# Building a Minibinder Against a DUF3347 Domain-Containing Protein

The target is a DUF3347 domain-containing protein from Arenibacter.

Target sequence: MKRKNVSMRMLTLGLVTVMTMSCKEAKKEAVQEKNAVTVEAKTNTRETTAAGTIIDSYLELKDALVADSQENAAKAGETMLKKIAEFDMASIEASEQSELKAIIATAKDKATQITKGDIATQRAHFEGLSSAIVDFVAIAGTPTTLYQQFCPMYNNNKGGMWVSAVKAVKNPYFGSGMLNCGFVQAEIN

Starting binder, the first working design: EEEEEEEQDEYIKKMLELLKLMKKAKDEGDFENFYEYMEEFVKYYNKLSKKGREKFMEEYKAQQ

Predicted structure:
């Protein structure tokens, strides 16, 4: 009985590992749903603008911070840097290119810092990145509706803004600590 | 017009009060009341015009 209790502790450690895989399975089921419609995913890739791929990497980064995942946030930051490097400035009206270059430079800087830092550092830079993304979509557009969201309690009650593809509030600054702190401030179309 | 502006200012005042309550609830770990205050805050926010929301944000930032 006593050795079985020790074995159950070892098994619960293994079950905890499986539970972390359950988070990946939830993402896997979303991916598997996309895999079930593989033809649609290929079609969406053809319609996705360079702006859309930057936005998608931002949203993956947001979701990583919501999930308290430093590792996935760093990976999403790396993906964002690649998509930024692939962005064709020539597709933007000449009168807006100078402003957009400054916006992209800010986004690049914040994403770079997110690849390096602990989760607190990542979240600190994510606020500036979120502001840059709002400015970016104002010029480059967005293929889908986005929601600007805000939590007034972040950063010593100075508040924190972010962008989401869904109205449901999941807070990237607090993660599990205050998951539902926030509200939709505006729609971005 | 002037009645609508006074109503918007009243909503802003209530929202600023709710922010103080939310801060206190957060500091005390009283998340049940925190989310109740936030829900009420959002109800007032949704009643604000675009100009009312801009005014709220200016007053909110001024308190920081």
């Amino acid at each position: 009985m006593k050795r079985k209790n020790v074995s159950m502790r070892m098994l619960t450690l293994g079950l905890v590992t499986v539970m972390t895989m359950s988070c990946k399975e939830a993402k896997k089921e979303a991916v598997q749903e996309k895999n079930a419609v593989t033809v649609e995913a290929k079609t969406n890739t053809r319609e996705t603008t360079a702006a859309g791929t930057i936005i998608d990497s931002y949203l993956e980064l947001k979701d990583a911070l919501v999930a308290d995942s430093q590792e996935n946030a760093a990976k999403a930051g790396e993906t964002m840097l690649k998509k930024i490097a692939e962005f064709d400035m020539a597709s933007i009206e000449a009168s807006e290119q100078s402003e957009l270059k400054a916006i992209i430079a800010t986004a690049k800087d914040k994403a770079t810092q997110i690849t390096k830092g602990d989760i607190a550092t990542q979240r600190a830079h994510f606020e500036g990145l979120s502001s840059a993304i709002v400015d970016f979509v104002a010029i480059a557009g967005t293929p889908t509706t986005l929601y600007q969201q805000f939590c007034p309690m972040y950063n010593n009650n100075k508040g924190g803004m972010w962008v989401s593809a869904v109205k449901a509030v999941k807070n990237p600054y607090f993660g599990s600590g205050m998951l539902n702190c926030g509200f939709v401030q505006a729609e971005i179309n | 017009e002037e009645e609508e502006e006074e109503e918007q200012d009243e909503y802003i005042k209530k929202m600023l009060e709710l922010l103080k309550l939310m801060k206190k609830a957060k500091d005390e770990g009283d998340f049940e009341n925190f989310y109740e205050y936030m829900e009420e805050f959002v109800k007032y926010y949704n009643k604000l015009s675009k100009k009312g929301r801009e005014k709220f944000m200016e007053e909110y930032k001024a308190q920081q």

All the structures and binding effects described here are computed by a prediction model; none has been measured in a laboratory.

## Step 1: Val42→Ile

Problem: Val42 sits on helix 2 of the binder. What happens if it gains one more carbon, as Ile?

Solution: The replacement is predicted to bind about as well as before, so the working design keeps Val42. Val42 packs against the target's Phe183, and Ile42 does the same. Both side chains are greasy and branched, which probably makes them interchangeable against an aromatic ring.

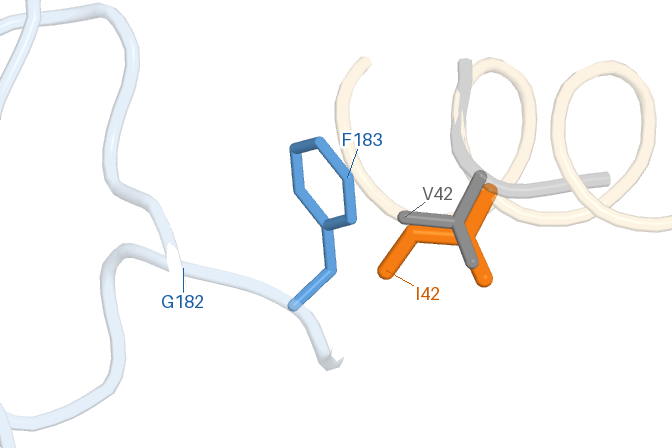
Close-up of Val42→Ile, with the old side chain in gray, the new one in orange, and target residues Gly182 and Phe183 in blue. Here and below, any dashes link polar atoms that lie close in one sampled model; the text counts only contacts that most of the models share.

## Step 2: Met57→Phe

Problem: Met57 lies on helix 3 of the binder. Does a flat aromatic ring serve better here than a flexible chain?

Solution: The Phe57 version is predicted to bind better, and it becomes the working design. Met57 makes only marginal contact with the target's Phe150 and Gln185, while Phe57 packs firmly against both. The larger aromatic surface likely fills space that Met leaves open. The binder also shifts in its predicted placement, so the gain may not come from this side chain alone.

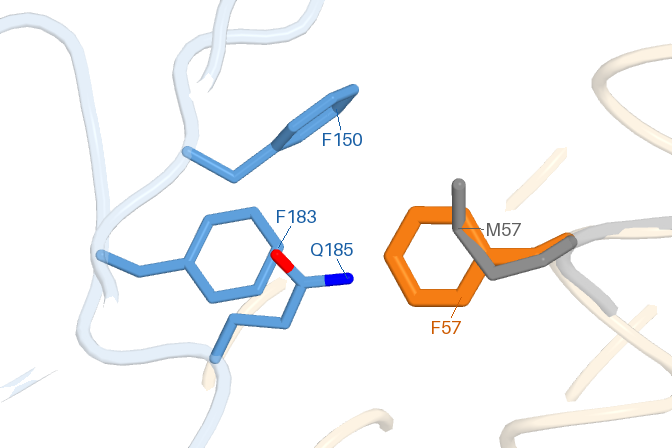
Close-up of Met57→Phe, with target residues Phe150, Phe183 and Gln185.

## Step 3: Lys26→Phe/Met38→Leu

Problem: Two replacements arrive together: Lys26 on helix 1 becomes Phe, and Met38 on helix 2 becomes Leu. How does the pair fare?

Solution: Together they are predicted to bind better, and both are carried forward. Lys26 already lies along the target's Met153, Phe174 and Met178, and Phe26 covers the same three. An aromatic ring should suit these greasy neighbors better than a charged chain does. Leu38 seems to give up ground: Met38 packs on the target's Cys181 and Gly182, whereas Leu38 only grazes Asn180, Gly182 and Phe183. The binder's Tyr35 gains packing on the target's Met178. The contacts make Phe26 the likelier source of the gain, but the two changes are never separated.

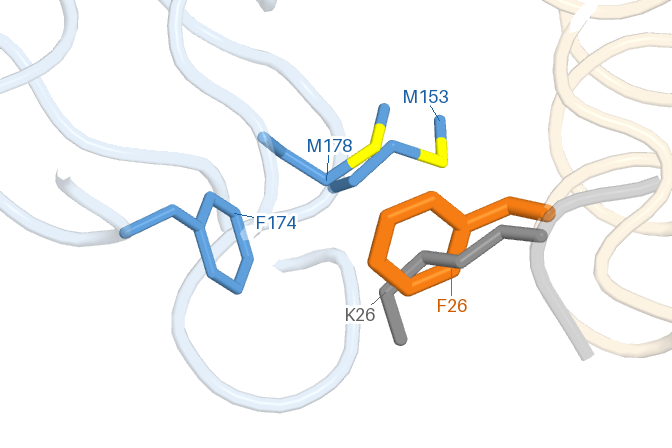
Close-up of Lys26→Phe, with target residues Met153, Phe174 and Met178.

## Step 4: Glu2→Pro

Problem: Glu2 is near the start of helix 1 of the binder. Does exchanging its negative charge for a rigid Pro matter?

Solution: No real change in binding is predicted, and the working design keeps Glu2. Neither Glu2 nor Pro2 has a lasting contact with the target, which plausibly explains the flat result.

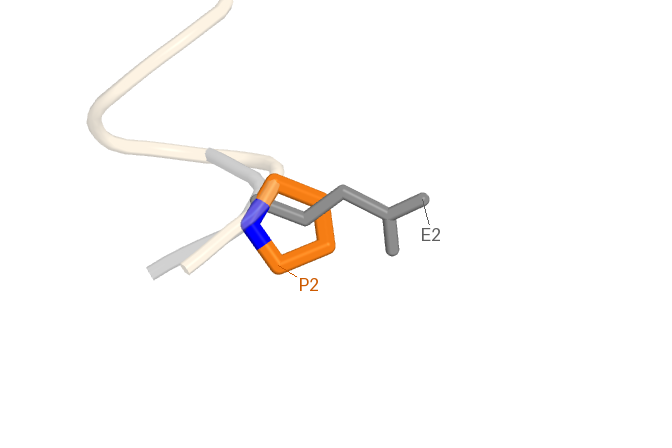
Close-up of Glu2→Pro, with the old binder laid onto the new pose and no target residue close enough to be drawn.

## Step 5: Phe26→Ile/Tyr45→Asn

Problem: On helix 1, Phe26 becomes Ile; on helix 2, Tyr45 becomes Asn. Can smaller side chains hold these two places?

Solution: The pair is predicted to bind far worse and is dropped. Ile26 still packs on the target's Met153 and Met178 but loses Phe174. Tyr45 packs on the target's Phe183 and Gln185 and hydrogen-bonds to the backbone of Gln185; Asn45 keeps only a hydrogen bond, now to the backbone of Val184. Losing aromatic surface at both places is a likely cause, though the share of each is unknown. Elsewhere, the binder's Phe31, Val42 and Tyr60 each lose a contact, while its Phe56 gains packing on the target's Phe183.

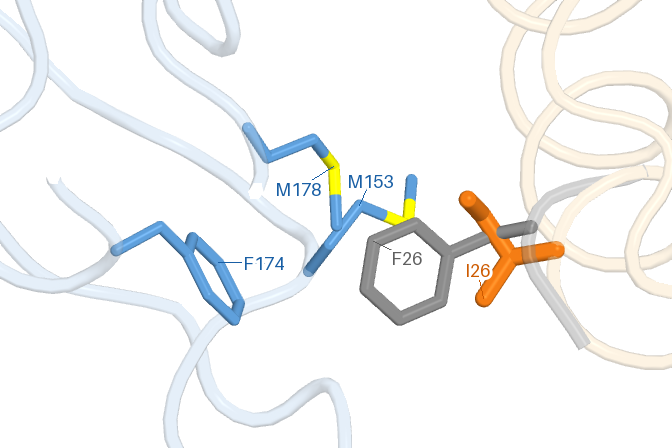
Close-up of Phe26→Ile, with target residues Met153, Phe174 and Met178.

## Step 6: Lys43→Glu

Problem: Lys43 is on helix 2 of the binder. What does reversing its charge do?

Solution: Predicted binding stays about level, so Lys43 remains. Neither side chain makes steady contact with the target, and a charge this far from the interface probably has little to act on.

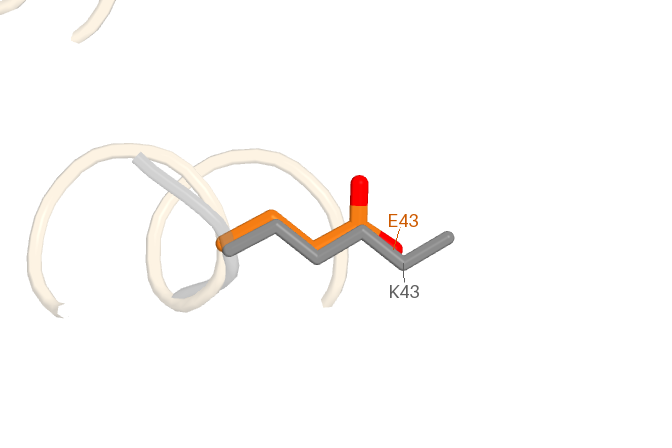
Close-up of Lys43→Glu, with no target residue close enough to be drawn.

## Step 7: Phe41→Tyr

Problem: Phe41, on helix 2 of the binder, gains a single hydroxyl group as Tyr. Is so small an addition tolerated?

Solution: This replacement is predicted to bind far worse, and the working design retains Phe41. Phe41 packs on the target's Phe183. The model cannot place the Tyr41 version reliably, so its new contacts cannot be read. One plausible reason is that the polar hydroxyl is poorly accommodated in a greasy contact.

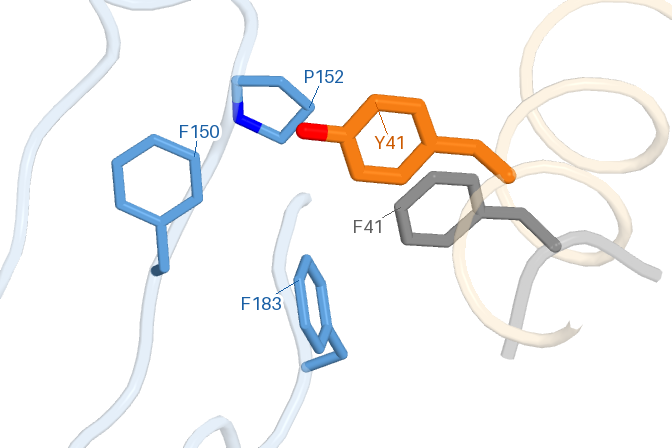
Close-up of Phe41→Tyr, with target residues Phe150, Pro152 and Phe183.

## Step 8: Lys23→Ala/Val42→Asp

Problem: Lys23 on helix 1 is cut back to Ala, while Val42 on helix 2 becomes the charged Asp. What does the combination do?

Solution: It is predicted to bind far worse, and neither change is kept. Lys23 packs on the target's Asn157, but the short Ala23 makes only slight contact with Asn157 and Met153. Val42 packs on the target's Phe183, which Asp42 scarcely reaches. The binder's Tyr60 also loses its packing on the target's Pro152. Placing a charge beside an aromatic ring is a likely part of the trouble, but the trimmed Lys23 may contribute too.

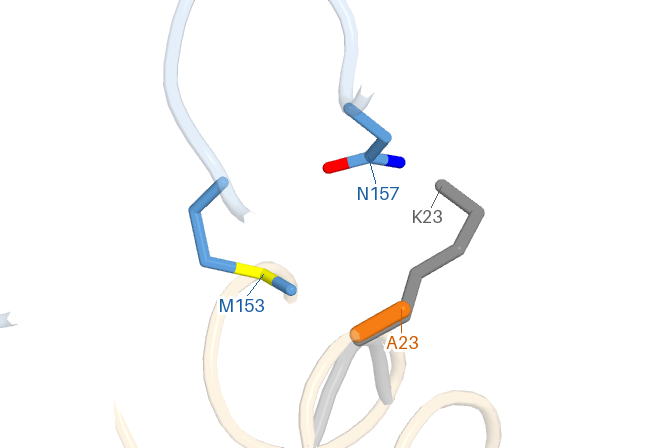
Close-up of Lys23→Ala, with the old binder laid onto the new pose and target residues Met153 and Asn157.

## Step 9: Phe26→Gln/Tyr45→Lys

Problem: Phe26 on helix 1 becomes Gln and Tyr45 on helix 2 becomes Lys. Can polar chains replace the two aromatic ones?

Solution: Far worse binding is predicted, and the working design keeps both aromatic residues. Phe26 packs on the target's Met153, Phe174 and Met178; Tyr45 packs on its Phe183 and Gln185 and hydrogen-bonds to the backbone of Gln185. The altered binder has no dependable placement, so its contacts stay unknown. Swapping greasy aromatic surface for polar chains probably weakens the packing, though the pair cannot be untangled.

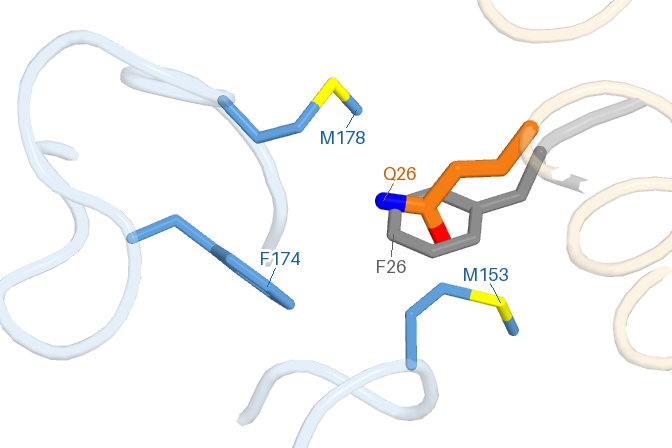
Close-up of Phe26→Gln, with the variant laid onto the earlier design's pose and target residues Met153, Phe174 and Met178.

## Step 10: Leu38→Phe/Val42→Ile

Problem: Both replacements fall on helix 2: Leu38 becomes Phe, and Val42 becomes Ile. Does more greasy bulk help?

Solution: The result is predicted to bind far worse, so Leu38 and Val42 stay. Locally the contacts look good: Leu38 only brushes the target's Asn180, Gly182 and Phe183, while Phe38 packs on Gly182 and Phe183, and Ile42 packs on Phe183 just as Val42 does. The losses are nearby, where the binder's Phe34 leaves the target's Cys181 and its Tyr45 leaves Gln185. Ile42 alone is neutral in an earlier version of the design, so suspicion falls on Phe38, whose bulk may displace its neighbors.

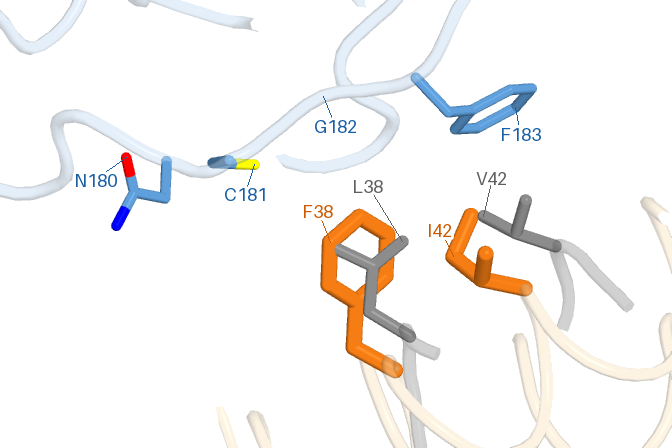
Close-up of Leu38→Phe/Val42→Ile, with target residues Asn180, Cys181, Gly182 and Phe183.

## Step 11: Met22→Tyr

Problem: Met22 sits on helix 1 of the binder. Can a bulkier aromatic residue take its place?

Solution: Tyr22 is predicted to bind far worse, and Met22 is retained. Met22 packs on the target's Met153. With Tyr22 the model offers no trustworthy arrangement, so the replacement contacts are unknown. A rigid ring bearing a hydroxyl may simply fit less well than flexible Met.

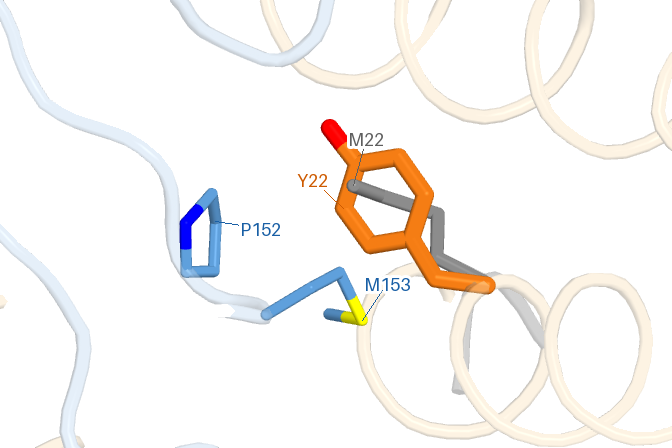
Close-up of Met22→Tyr, with the variant laid onto the earlier design's pose and target residues Pro152 and Met153.

## Step 12: Lys23→Arg/Tyr60→Phe

Problem: Lys23 on helix 1 becomes Arg, keeping its positive charge, and Tyr60 on helix 3 becomes Phe, losing its hydroxyl. What is the combined effect?

Solution: The pair is predicted to bind better, and both replacements enter the working design. Arg23 packs on the target's Asn157, as Lys23 does. Tyr60 packs on the target's Phe150, Pro152 and Lys158 and hydrogen-bonds to the backbone of Pro152 and Asn157; Phe60 keeps all the packing but none of those hydrogen bonds. This suggests that the ring's packing matters more here than the hydroxyl. The binder also shifts, and the two contributions are not isolated.

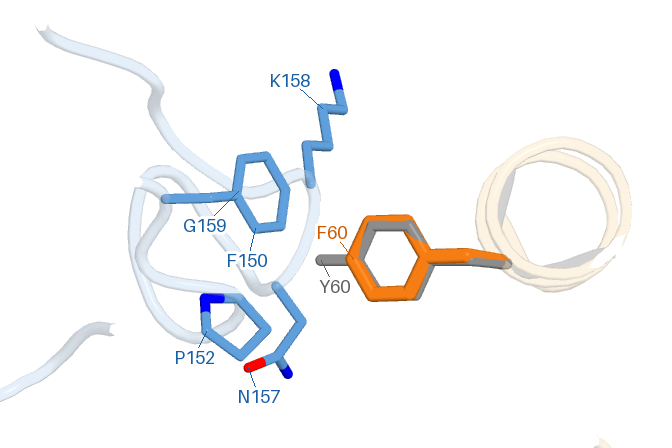
Close-up of Tyr60→Phe, with the old binder laid onto the new pose and target residues Phe150, Pro152, Asn157, Lys158 and Gly159.

## Step 13: Leu21→Lys/Tyr45→Pro

Problem: Leu21 on helix 1 becomes Lys, and Tyr45 on helix 2 becomes Pro. Can the binder absorb both?

Solution: It is predicted to bind far worse, and the working design stays unchanged. Leu21 has no steady contact with the target, whereas Tyr45 packs on Phe183 and Gln185 and hydrogen-bonds to the backbone of Gln185. The new version has no reliable placement. Pro commonly disrupts a helix, which is a likely problem at position 45, but Lys21 may also do harm.

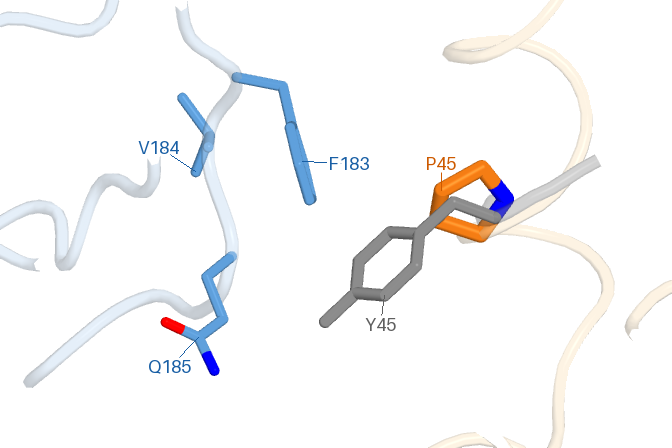
Close-up of Tyr45→Pro, with the variant laid onto the earlier design's pose and target residues Phe183, Val184 and Gln185.

## Step 14: Glu2→Pro/Asn46→Asp

Problem: Glu2 on helix 1 becomes Pro again, now alongside Asn46→Asp on helix 2. Does the pair register?

Solution: Predicted binding is about the same, and neither replacement is adopted. None of the old or new side chains has a steady contact with the target, which fits the result even though the predicted placement shifts.

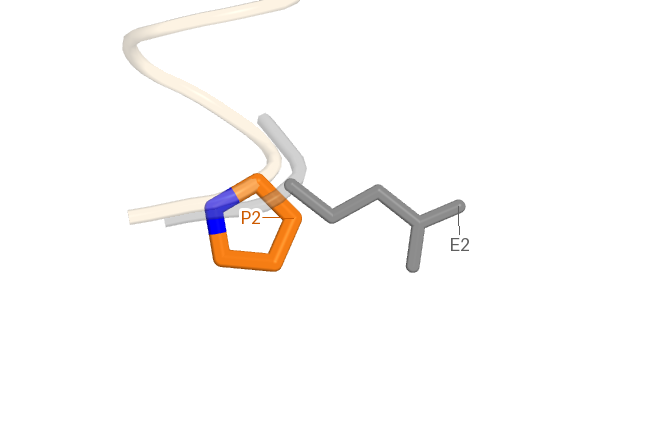
Close-up of Glu2→Pro, with no target residue close enough to be drawn.

## Step 15: Lys43→Glu/Gly52→His

Problem: Lys43 on helix 2 becomes Glu, and Gly52 on helix 3 becomes His. Is there anything to gain?

Solution: Binding is predicted to be essentially unchanged, so Lys43 and Gly52 remain. Neither position makes lasting contact with the target before or after. The binder shifts and its Phe57 picks up packing on the target's Phe183, yet this brings no predicted benefit, and the contacts do not show why.

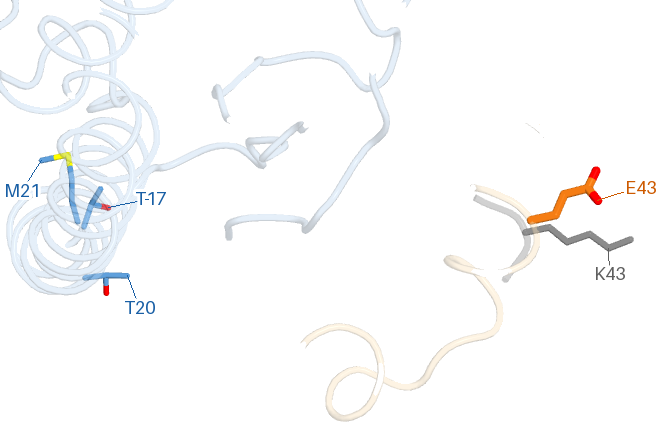
Close-up of Lys43→Glu, with target residues Thr17, Thr20 and Met21.

## Step 16: Phe34→Tyr/Gln64→Thr

Problem: Phe34 on helix 2 becomes Tyr, and Gln64 in the loop at the binder's end becomes Thr. Do these modest exchanges hold up?

Solution: They are predicted to bind worse, and the working design keeps Phe34 and Gln64. Tyr34 packs on the target's Met153, Met178 and Cys181, just as Phe34 does. Thr64 still packs on the target's Lys158 but loses the hydrogen bond that Gln64 makes to the backbone of Asn157. That loss may matter, as may the added hydroxyl at position 34; the pair leaves the question open.

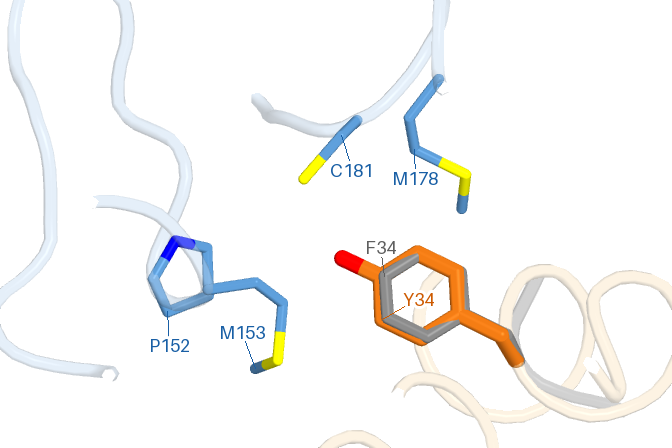
Close-up of Phe34→Tyr, with target residues Pro152, Met153, Met178 and Cys181.

## What this target wants from a binder

The best design overall is the one from step 12, predicted to bind far better than the starting binder. It carries Arg23, Phe26, Leu38, Phe57 and Phe60.

Final sequence: EEEEEEEQDEYIKKMLELLKLMRKAFDEGDFENFYEYLEEFVKYYNKLSKKGREKFFEEFKAQQ

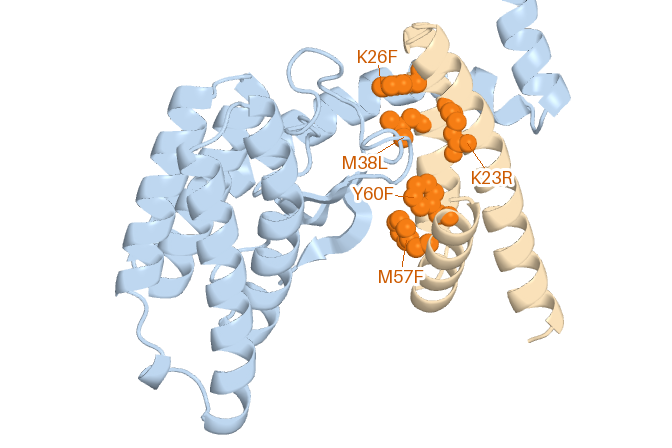
The whole final complex, with the target in pale blue, the binder in pale orange, and the side chains that differ from the start as orange spheres.

The predictions favor a greasy, largely aromatic binder surface. Around the target's Met153, Phe174 and Met178, they favor Phe at position 26 and Met at 22; Ile or Gln at 26 appears only in losing pairs. Around the target's Phe183, they favor Phe41 without a hydroxyl and a small branched greasy residue at 42, where Val and Ile look equivalent and Asp is suspect. Tyr45 seems valuable for both its packing and its hydrogen bond, since every pair that removes it fares far worse, though never in isolation.

On helix 3, Phe57 is the clearest gain, and Phe60 appears to suit the target's Phe150, Pro152 and Lys158. A long, positively charged residue at 23 is the safer choice beside the target's Asn157. Phe34 and Gln64 are best left alone until they are tested separately.

What to avoid is polar or charged groups within the greasy contacts, and extra bulk at 38, where Phe coincides with lost contacts nearby. Positions 2, 43, 46 and 52 lie away from the interface, and the replacements tried there change little, so effort is better spent on the residues that touch the target.